Engineer: The target is a TNase-like domain-containing protein from Robiginitomaculum sp., possibly just one domain of it, and the binder is a nanobody.

Target sequence: MAEVLRVVDGDTVAVRALIWPGHRVEVKVRLAGVNTPELFRPSCDQERALAHTAADFVQAHIGAEVELENVRFGKYAGRVVANIRTASGESLGDLLLSAGLAHKQNDRSGWCALVN

Starting nanobody: QVQLVESGGGLAKPGGSLRLSCVATGTVYYISIMGWYRQAPGKDRELVAEINDDGETDYADSVKGRFTISRDDAKNAVYLQMSDLKSEDTAVYYCNIHLWELRGGRWRLADYWGQGTRVTVSS

Folding the sequences together gives this model.
């Protein structure tokens, strides 16, 4: 289990996790397999608004502790890619996809078409 | 309640410099993005610069190489160092801060705007 420190945006969460025996580290976890609207450098105003919605959704559903699965270390220290499972056993990525707040990574759909 | 206090605007000559400051006061949990926007008379408000919690920055093309954004999380402040000022930089400058707040027992990501500080660049 990893302690959730803060939600960064819809697909990135900061956690404190036991990476080495006896050592807890703060890392940012990028949610594997999905893309959410960008909060930083969005392509349009609708994308930023959806990014706020996605962040709120994650904050409401993620809980205080999560399980990281299939962890991959990135090129730079302090960043990992993983699946995130809530304490209730739910996949955070699946929750976001079902809510329409994420696309699968191979989906080329944007967030700015047909702004309403 | 969060309030933003802006300062540092004023009159400058072309080629001059100004430093804008914006401090978030009140109950601040975590600041995600801080930035500066500007609005010239008769024009839409436009992004000037923004900075995220990792220190990554984004600038409008018209200010790249002349303006520098920075943040001080210990003071909940964002700054804009403006150098090589031009007449087209004349505008009201607004700070914008995205932060987490607790409202009605729920955490929400909200954004706040400053009242604006005027910058005038004239020969």
């Amino acid at each position: 289990m990893a302690e959730v420190l803060r939600v960064v945006d819809g697909d990135t969460v900061a956690v404190r996790a036991l990476i080495w025996p006896g050592h807890r580290v703060e890392v940012k976890v990028r949610l594997a397999g999905v893309n959410t609207p960008e909060l930083f450098r969005p392509s349009c105003d609708q994308e930023r608004a959806l990014a706020h919605t996605a962040a709120d959704f994650v904050q409401a559903h993620i809980g205080a502790e999560v399980e990281l699965e299939n962890v991959r270390f990135g090129k730079y220290a302090g960043r990992v890619v993983a699946n995130i499972r809530t304490a209730s056993g739910e996949s955070l990525g699946d929750l976001l996809l079902s809510a329409g707040l994420a696309h699968k990574q191979n989906d080329r759909s944007g967030w700015c078409a047909l702004v309403n | 309640q969060v309030q933003l206090v802006e300062s540092g605007g004023g009159l400058a000559k072309p080629g001059g410099s100004l430093r804008l400051s914006c401090v978030a006061t009140g109950t601040v949990y975590y600041i995600s993005i801080m930035g500066w926007y500007r609005q010239a008379p008769g024009k839409d408000r436009e992004l000037v610069a923004e900075i995220n919690d990792d220190g990554e920055t984004d600038y409008a093309d018209s200010v790249k190489g002349r303006f520098t954004i920075s943040r001080d999380d210990a003071k909940n402040a964002v700054y804009l160092q403006m150098s090589d000022l031009k007449s087209e930089d004349t505008a009201v400058y607004y700070c914008n801060i995205h932060l987490w707040e607790l409202r009605g027992g729920r955490w929400r990501l909200a954004d706040y705007w400053g009242q604006g500080t005027r910058v005038t660049v004239s020969s």

What does the site look like?

Analyst: It spans target strands bearing R6, V7, V8, K28 and R79, a loop with L39, F40 and R41, and a helical stretch from R48 to Q59. Both chains are numbered sequentially, without an antibody scheme. All structures here are modelled and the binding effects predicted from them, not measured.

Engineer: Does Y30F+N52Q impair the nanobody's binding?

Analyst: Yes, predicted binding is severely impaired. In the starting design, Y30 in CDR1 hydrogen-bonds to target R6, and N52 in CDR2 rests against target F40. The mutant cannot be placed reliably, so neither mutation can be singled out. The starting design remains the current lead.

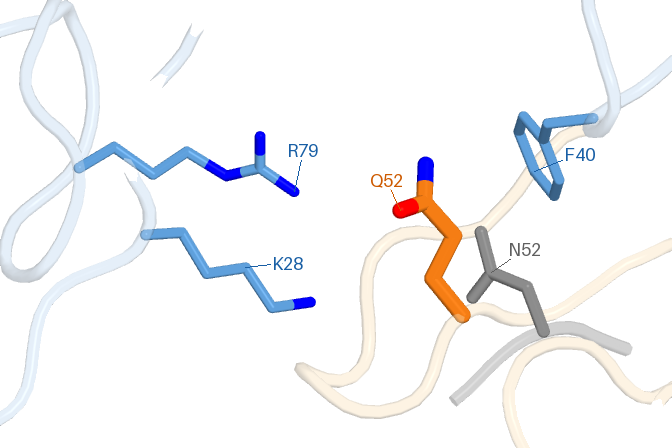
N52Q near target K28, F40 and R79, with the old side chain gray, the new one orange and the target's residues blue. Only one of the repeated predictions is pictured each time, with dashes for its possible hydrogen bonds; only those that persist from model to model count as bonds in the text.

Engineer: Is D53G an improvement or a regression?

Analyst: A large predicted regression. D53 in CDR2 forms salt bridges with target R6 and K28, and with glycine no dependable complex emerges. Losing a negative charge beside this basic patch is a likely cause, though glycine may also loosen the loop.

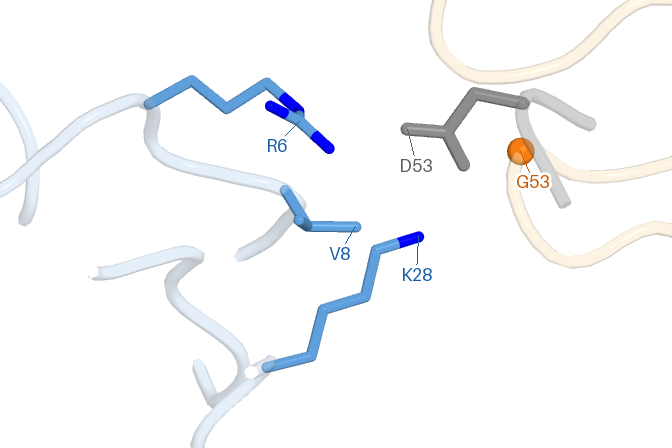
D53G beside target R6, V8 and K28.

Engineer: Tell me if D54Y+W107F compromises binding.

Analyst: No, predicted binding is about the same, so the current lead stays. D54 in CDR2 has salt bridges to target K28 and R79, whereas tyrosine lies against both, perhaps compensating through packing. In CDR3, F107 meets target Q59 as tryptophan does, and binder W100 gains a hydrogen bond to the backbone of target V8.

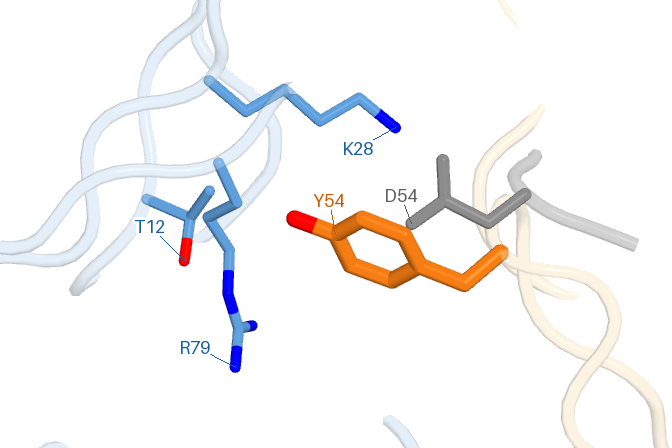
D54Y with target T12, K28 and R79.

Engineer: Does I51L+L109I impair binding?

Analyst: Yes, modelled binding falls sharply, with no credible docked arrangement. I51 in CDR2 only grazes target F40. L109 in CDR3 nestles against target L39 and H52, while its backbone hydrogen-bonds to target H52 and D56. Isoleucine branches closer to the backbone and might disturb those bonds, but I51L could also be responsible.

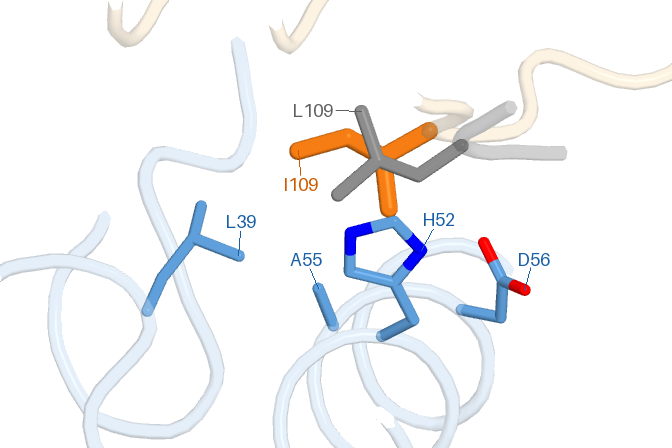
L109I among target L39, H52, A55 and D56.

Engineer: Is N52S+R108N a step forward or back?

Analyst: A long step back in the predictions. Binder N52 leans on target F40, while R108 in CDR3 only brushes target D56. The mutant's position is too uncertain to read new contacts. Another setback involving N52 hints that the asparagine matters, without proving it.

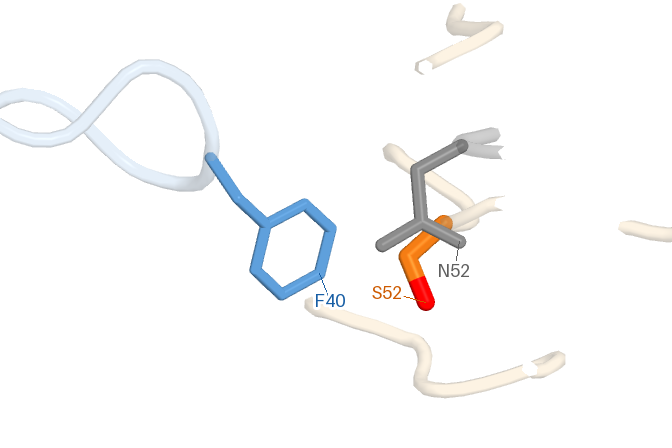
N52S next to target F40.

Engineer: Tell me whether I33F+H98T compromises binding.

Analyst: Yes, predicted binding is badly compromised, and no convincing complex forms. I33 in CDR1 touches target L39 and F40, while H98 in CDR3 lies against target R48 and H52, hydrogen-bonding to the latter. Phenylalanine may crowd the target loop, threonine may fall short of the helix, or both.

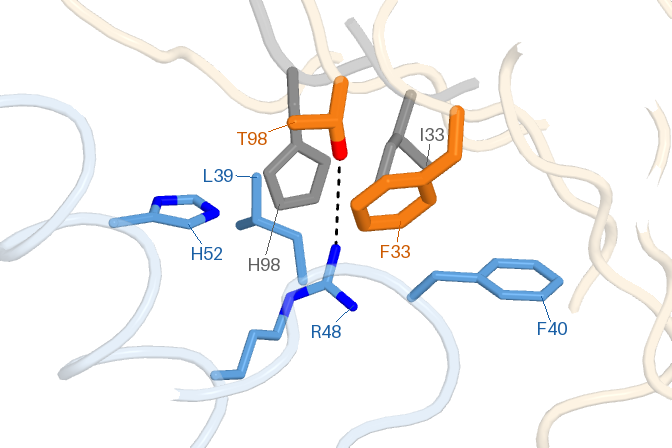
I33F+H98T with target L39, F40, R48 and H52.

Engineer: Does W107P impair binding?

Analyst: No, it improves predicted binding and becomes the current lead. Proline keeps this CDR3 position against target Q59, while binder L109 loses contact with target L39. The contacts don't explain the gain, though proline's restricted backbone might steady the loop.

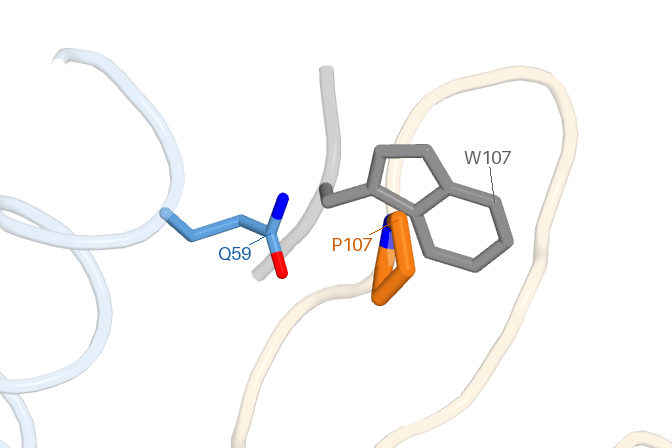
W107P beside target Q59.

Engineer: Is E50Y+N52V an improvement or a regression over the current lead?

Analyst: A large computed regression, with no trustworthy placement. E50 in CDR2 touches target F40, hydrogen-bonds to the backbone of target R41 and forms a salt bridge with target R48. Tyrosine removes that charge and adds bulk, while valine replaces the binder's amide beside target F40. Either could spoil the fit.

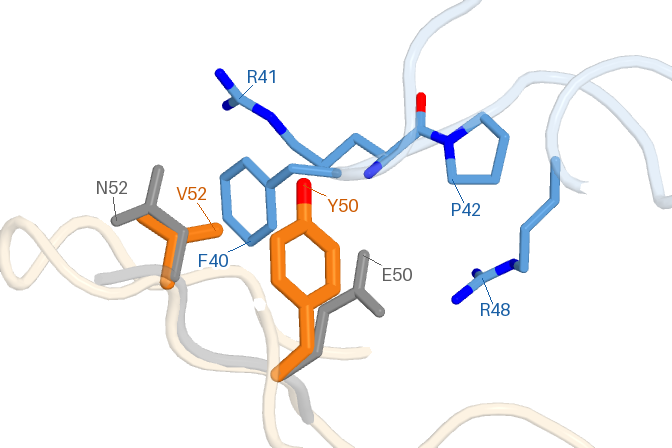
E50Y+N52V laid onto the earlier design's pose, with target F40, R41, P42 and R48.

Engineer: Tell me if Y30F+I33V compromises binding.

Analyst: No, predicted binding is essentially unchanged, and the pair is not adopted. In the current lead Y30 simply rests on target R6, and phenylalanine keeps that contact while reaching target V8. The smaller V33 still covers target L39 and F40. This tolerance points toward N52Q as the problem in Y30F+N52Q, although the backgrounds differ.

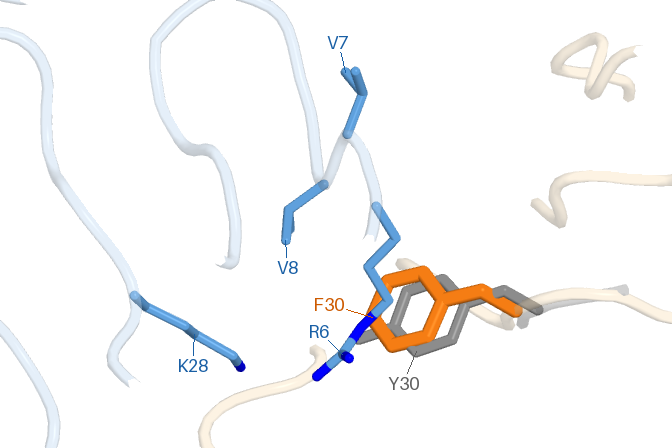
Y30F with target R6, V7, V8 and K28.

Engineer: Does S32P+I33V weaken binding?

Analyst: No, modelled binding improves, and both mutations join the current lead. S32 in CDR1 only skims target V8 and L39, whereas proline settles against L39, and V33 keeps isoleucine's contacts. Binder Y29 now reaches target R6, and binder Y30 reaches target V8. Proline may suit this nonpolar patch and shape the loop, but its effect is not isolated.

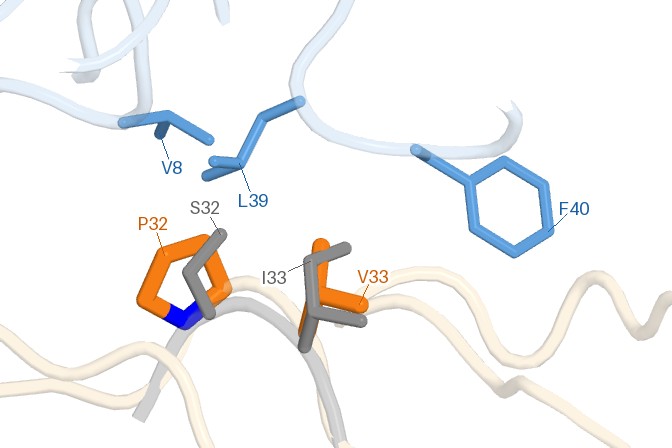
S32P+I33V with target V8, L39 and F40.

Engineer: Is Y30F+P107L an improvement or a regression?

Analyst: A predicted improvement, and both are carried forward. F30 retains tyrosine's contacts with target R6 and V8, L107 retains proline's with target Q59, and binder Y29 loses its packing against target R6. The contacts offer no clear reason for the gain, and neither mutation can take sole credit.

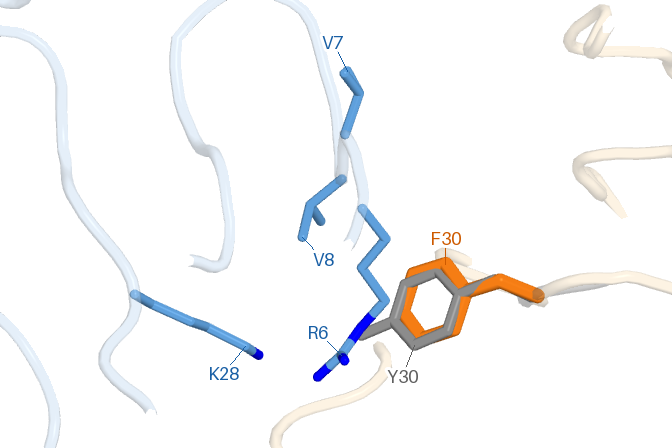
Y30F beside target R6, V7, V8 and K28.

Engineer: Tell me if N52M+W100Y compromises binding.

Analyst: Yes, heavily in the predictions, which give the mutant no reliable position. W100 in CDR3 hydrogen-bonds to the backbone of target V7 and V8 and fits against target V7, A55 and Q59. Tyrosine may not bridge strand and helix as the larger indole does, but binder N52 also changes beside target F40, so the cause is unresolved.

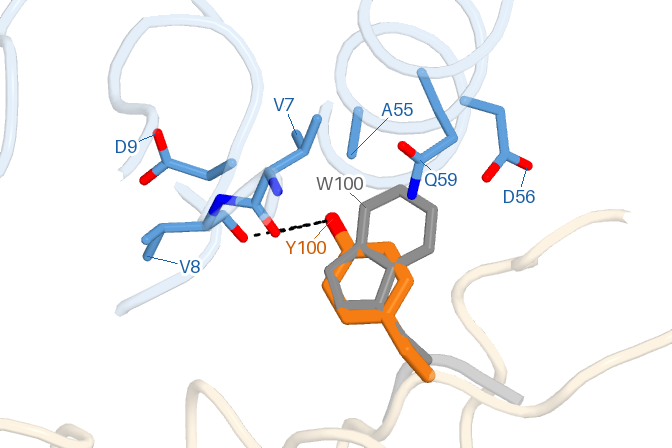
W100Y among target V7, V8, D9, A55, D56 and Q59.

Engineer: Does L99G impair binding?

Analyst: No, computed binding is left about level, and the current lead stands. Neither leucine nor glycine at this CDR3 position makes lasting contact with the target, which may explain the tolerance. Binder P32 picks up target V8 without evident benefit.

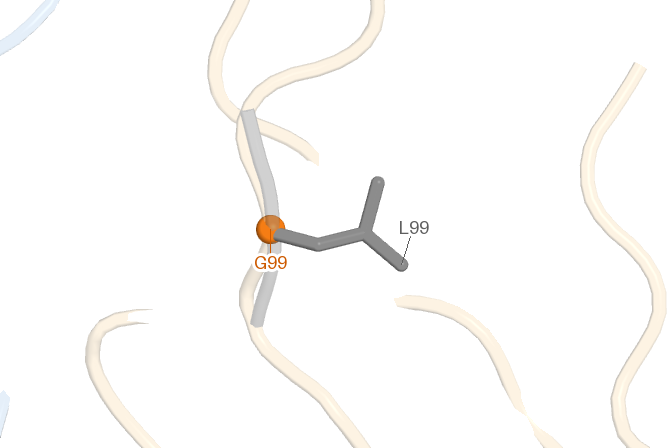
L99G, with no target residue close enough to be drawn.

Engineer: Is L99G+A110G better or worse than the current lead?

Analyst: Better in predicted binding, so both are kept. G99 still has no steady contact, and binder position 110 only grazes target H52 before and after. Binder P32 again gains target V8, while binder W100 loses its hydrogen bond to that residue's backbone. Since L99G alone is neutral, A110G makes the difference, by itself or together with G99. Added backbone freedom may help CDR3 settle.

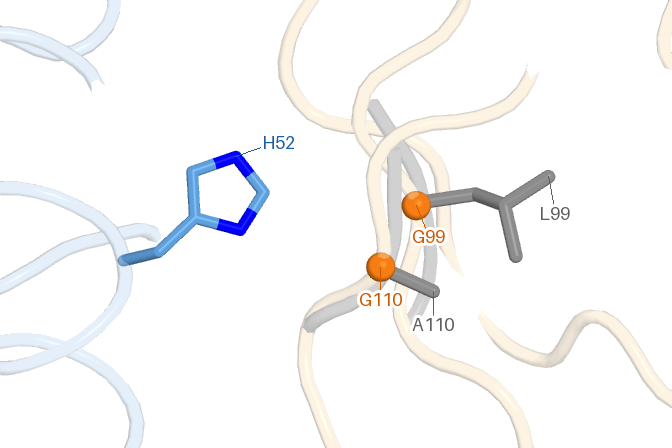
L99G+A110G with target H52.

Engineer: Tell me whether N52W+E56Y compromises binding.

Analyst: Yes, predicted binding drops steeply. Both original CDR2 residues rest on target F40, but W52 moves to target V8 and L39, and Y56 merely brushes target Y76. Binder framework residues Y37 and L47 now engage target F40. Meanwhile, binder E50 loses its bonds to target R41 and R48, and binder P32 leaves target L39. The bulky rings seem to force a poorer arrangement.

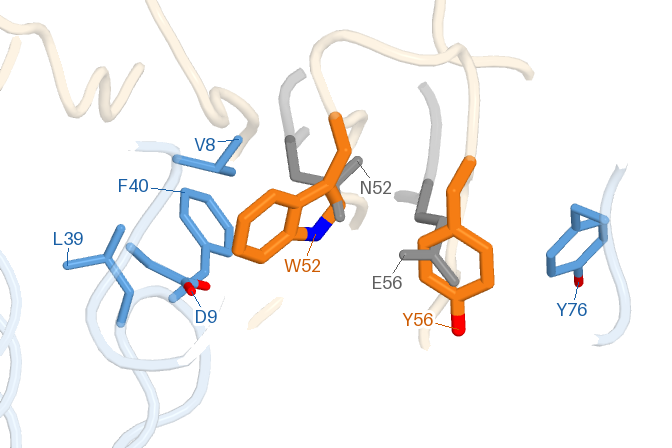
N52W+E56Y with target V8, D9, L39, F40 and Y76.

Engineer: Does D53M+D111Y impair binding?

Analyst: Yes, modelled binding is impaired. M53 trades a salt bridge with target K28 for contact with target V8. D111 in CDR3 hardly reaches target H52, whereas tyrosine lies against target R48 and hydrogen-bonds to it. However, binder E50 loses its salt bridge and binder H98 its hydrogen bond to that arginine. The new contacts probably fail to repay those lost.

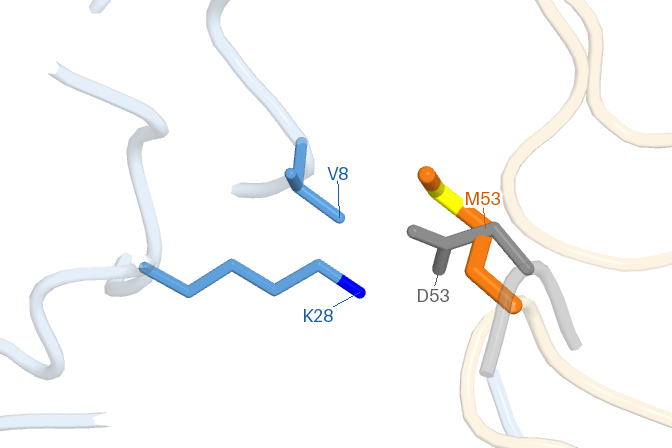
D53M beside target V8 and K28.

Engineer: Is T57N+L107P an improvement or a regression?

Analyst: Neither; it is predicted to perform on par, and the current lead stays. Position 57 in CDR2 only skims target F40 either way, and P107 meets target Q59 as leucine does. Binder W100 regains its hydrogen bond to the backbone of target V8, while binder R108 loses a salt bridge with target D56, changes that may offset each other.

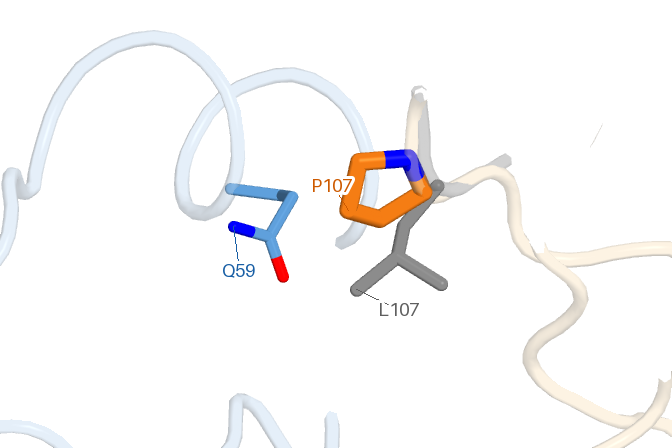
L107P next to target Q59.

Engineer: Which design comes out best overall?

Analyst: The one carrying Y30F+S32P+I33V+L99G+W107L+A110G. Its predicted binding is far better than the starting nanobody's, and its interface is modelled with confidence.

Final nanobody: QVQLVESGGGLAKPGGSLRLSCVATGTVYFIPVMGWYRQAPGKDRELVAEINDDGETDYADSVKGRFTISRDDAKNAVYLQMSDLKSEDTAVYYCNIHGWELRGGRLRLGDYWGQGTRVTVSS

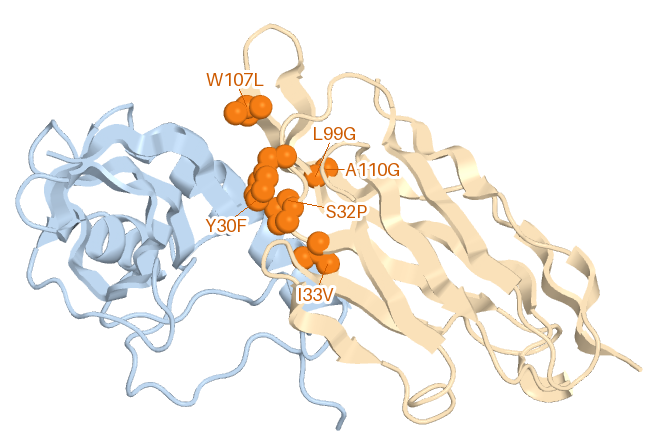
The whole final complex, with the target pale blue, the binder pale orange and the side chains that differ from the start as orange spheres.

Engineer: What does this target want from a binder?

Analyst: The predictions favor an acidic CDR2 facing the target's basic residues: E50 at target R48 and D53 at target K28. Binder D54 pairs with target K28 and R79, though tyrosine appears tolerated there. In CDR1, they favor nonpolar F30, P32 and V33 across target V8, L39 and F40.

In CDR3, the favored design keeps H98 against target R48 and H52, W100 between strand and helix, and L109 with its backbone bonded to target H52 and D56. Binder position 107 accepts several nonpolar side chains beside target Q59, and glycines at binder positions 99 and 110 help as a pair.

The clearest thing to avoid is stripping binder D53 to glycine. It also looks prudent to keep binder N52 beside target F40, since every mutant replacing it is predicted to bind far worse, and to avoid adding bulky aromatics at binder positions 33, 50 and 56. Those cautions, like the case for keeping E50, H98, W100 and L109, rest on modelled contacts and paired mutations.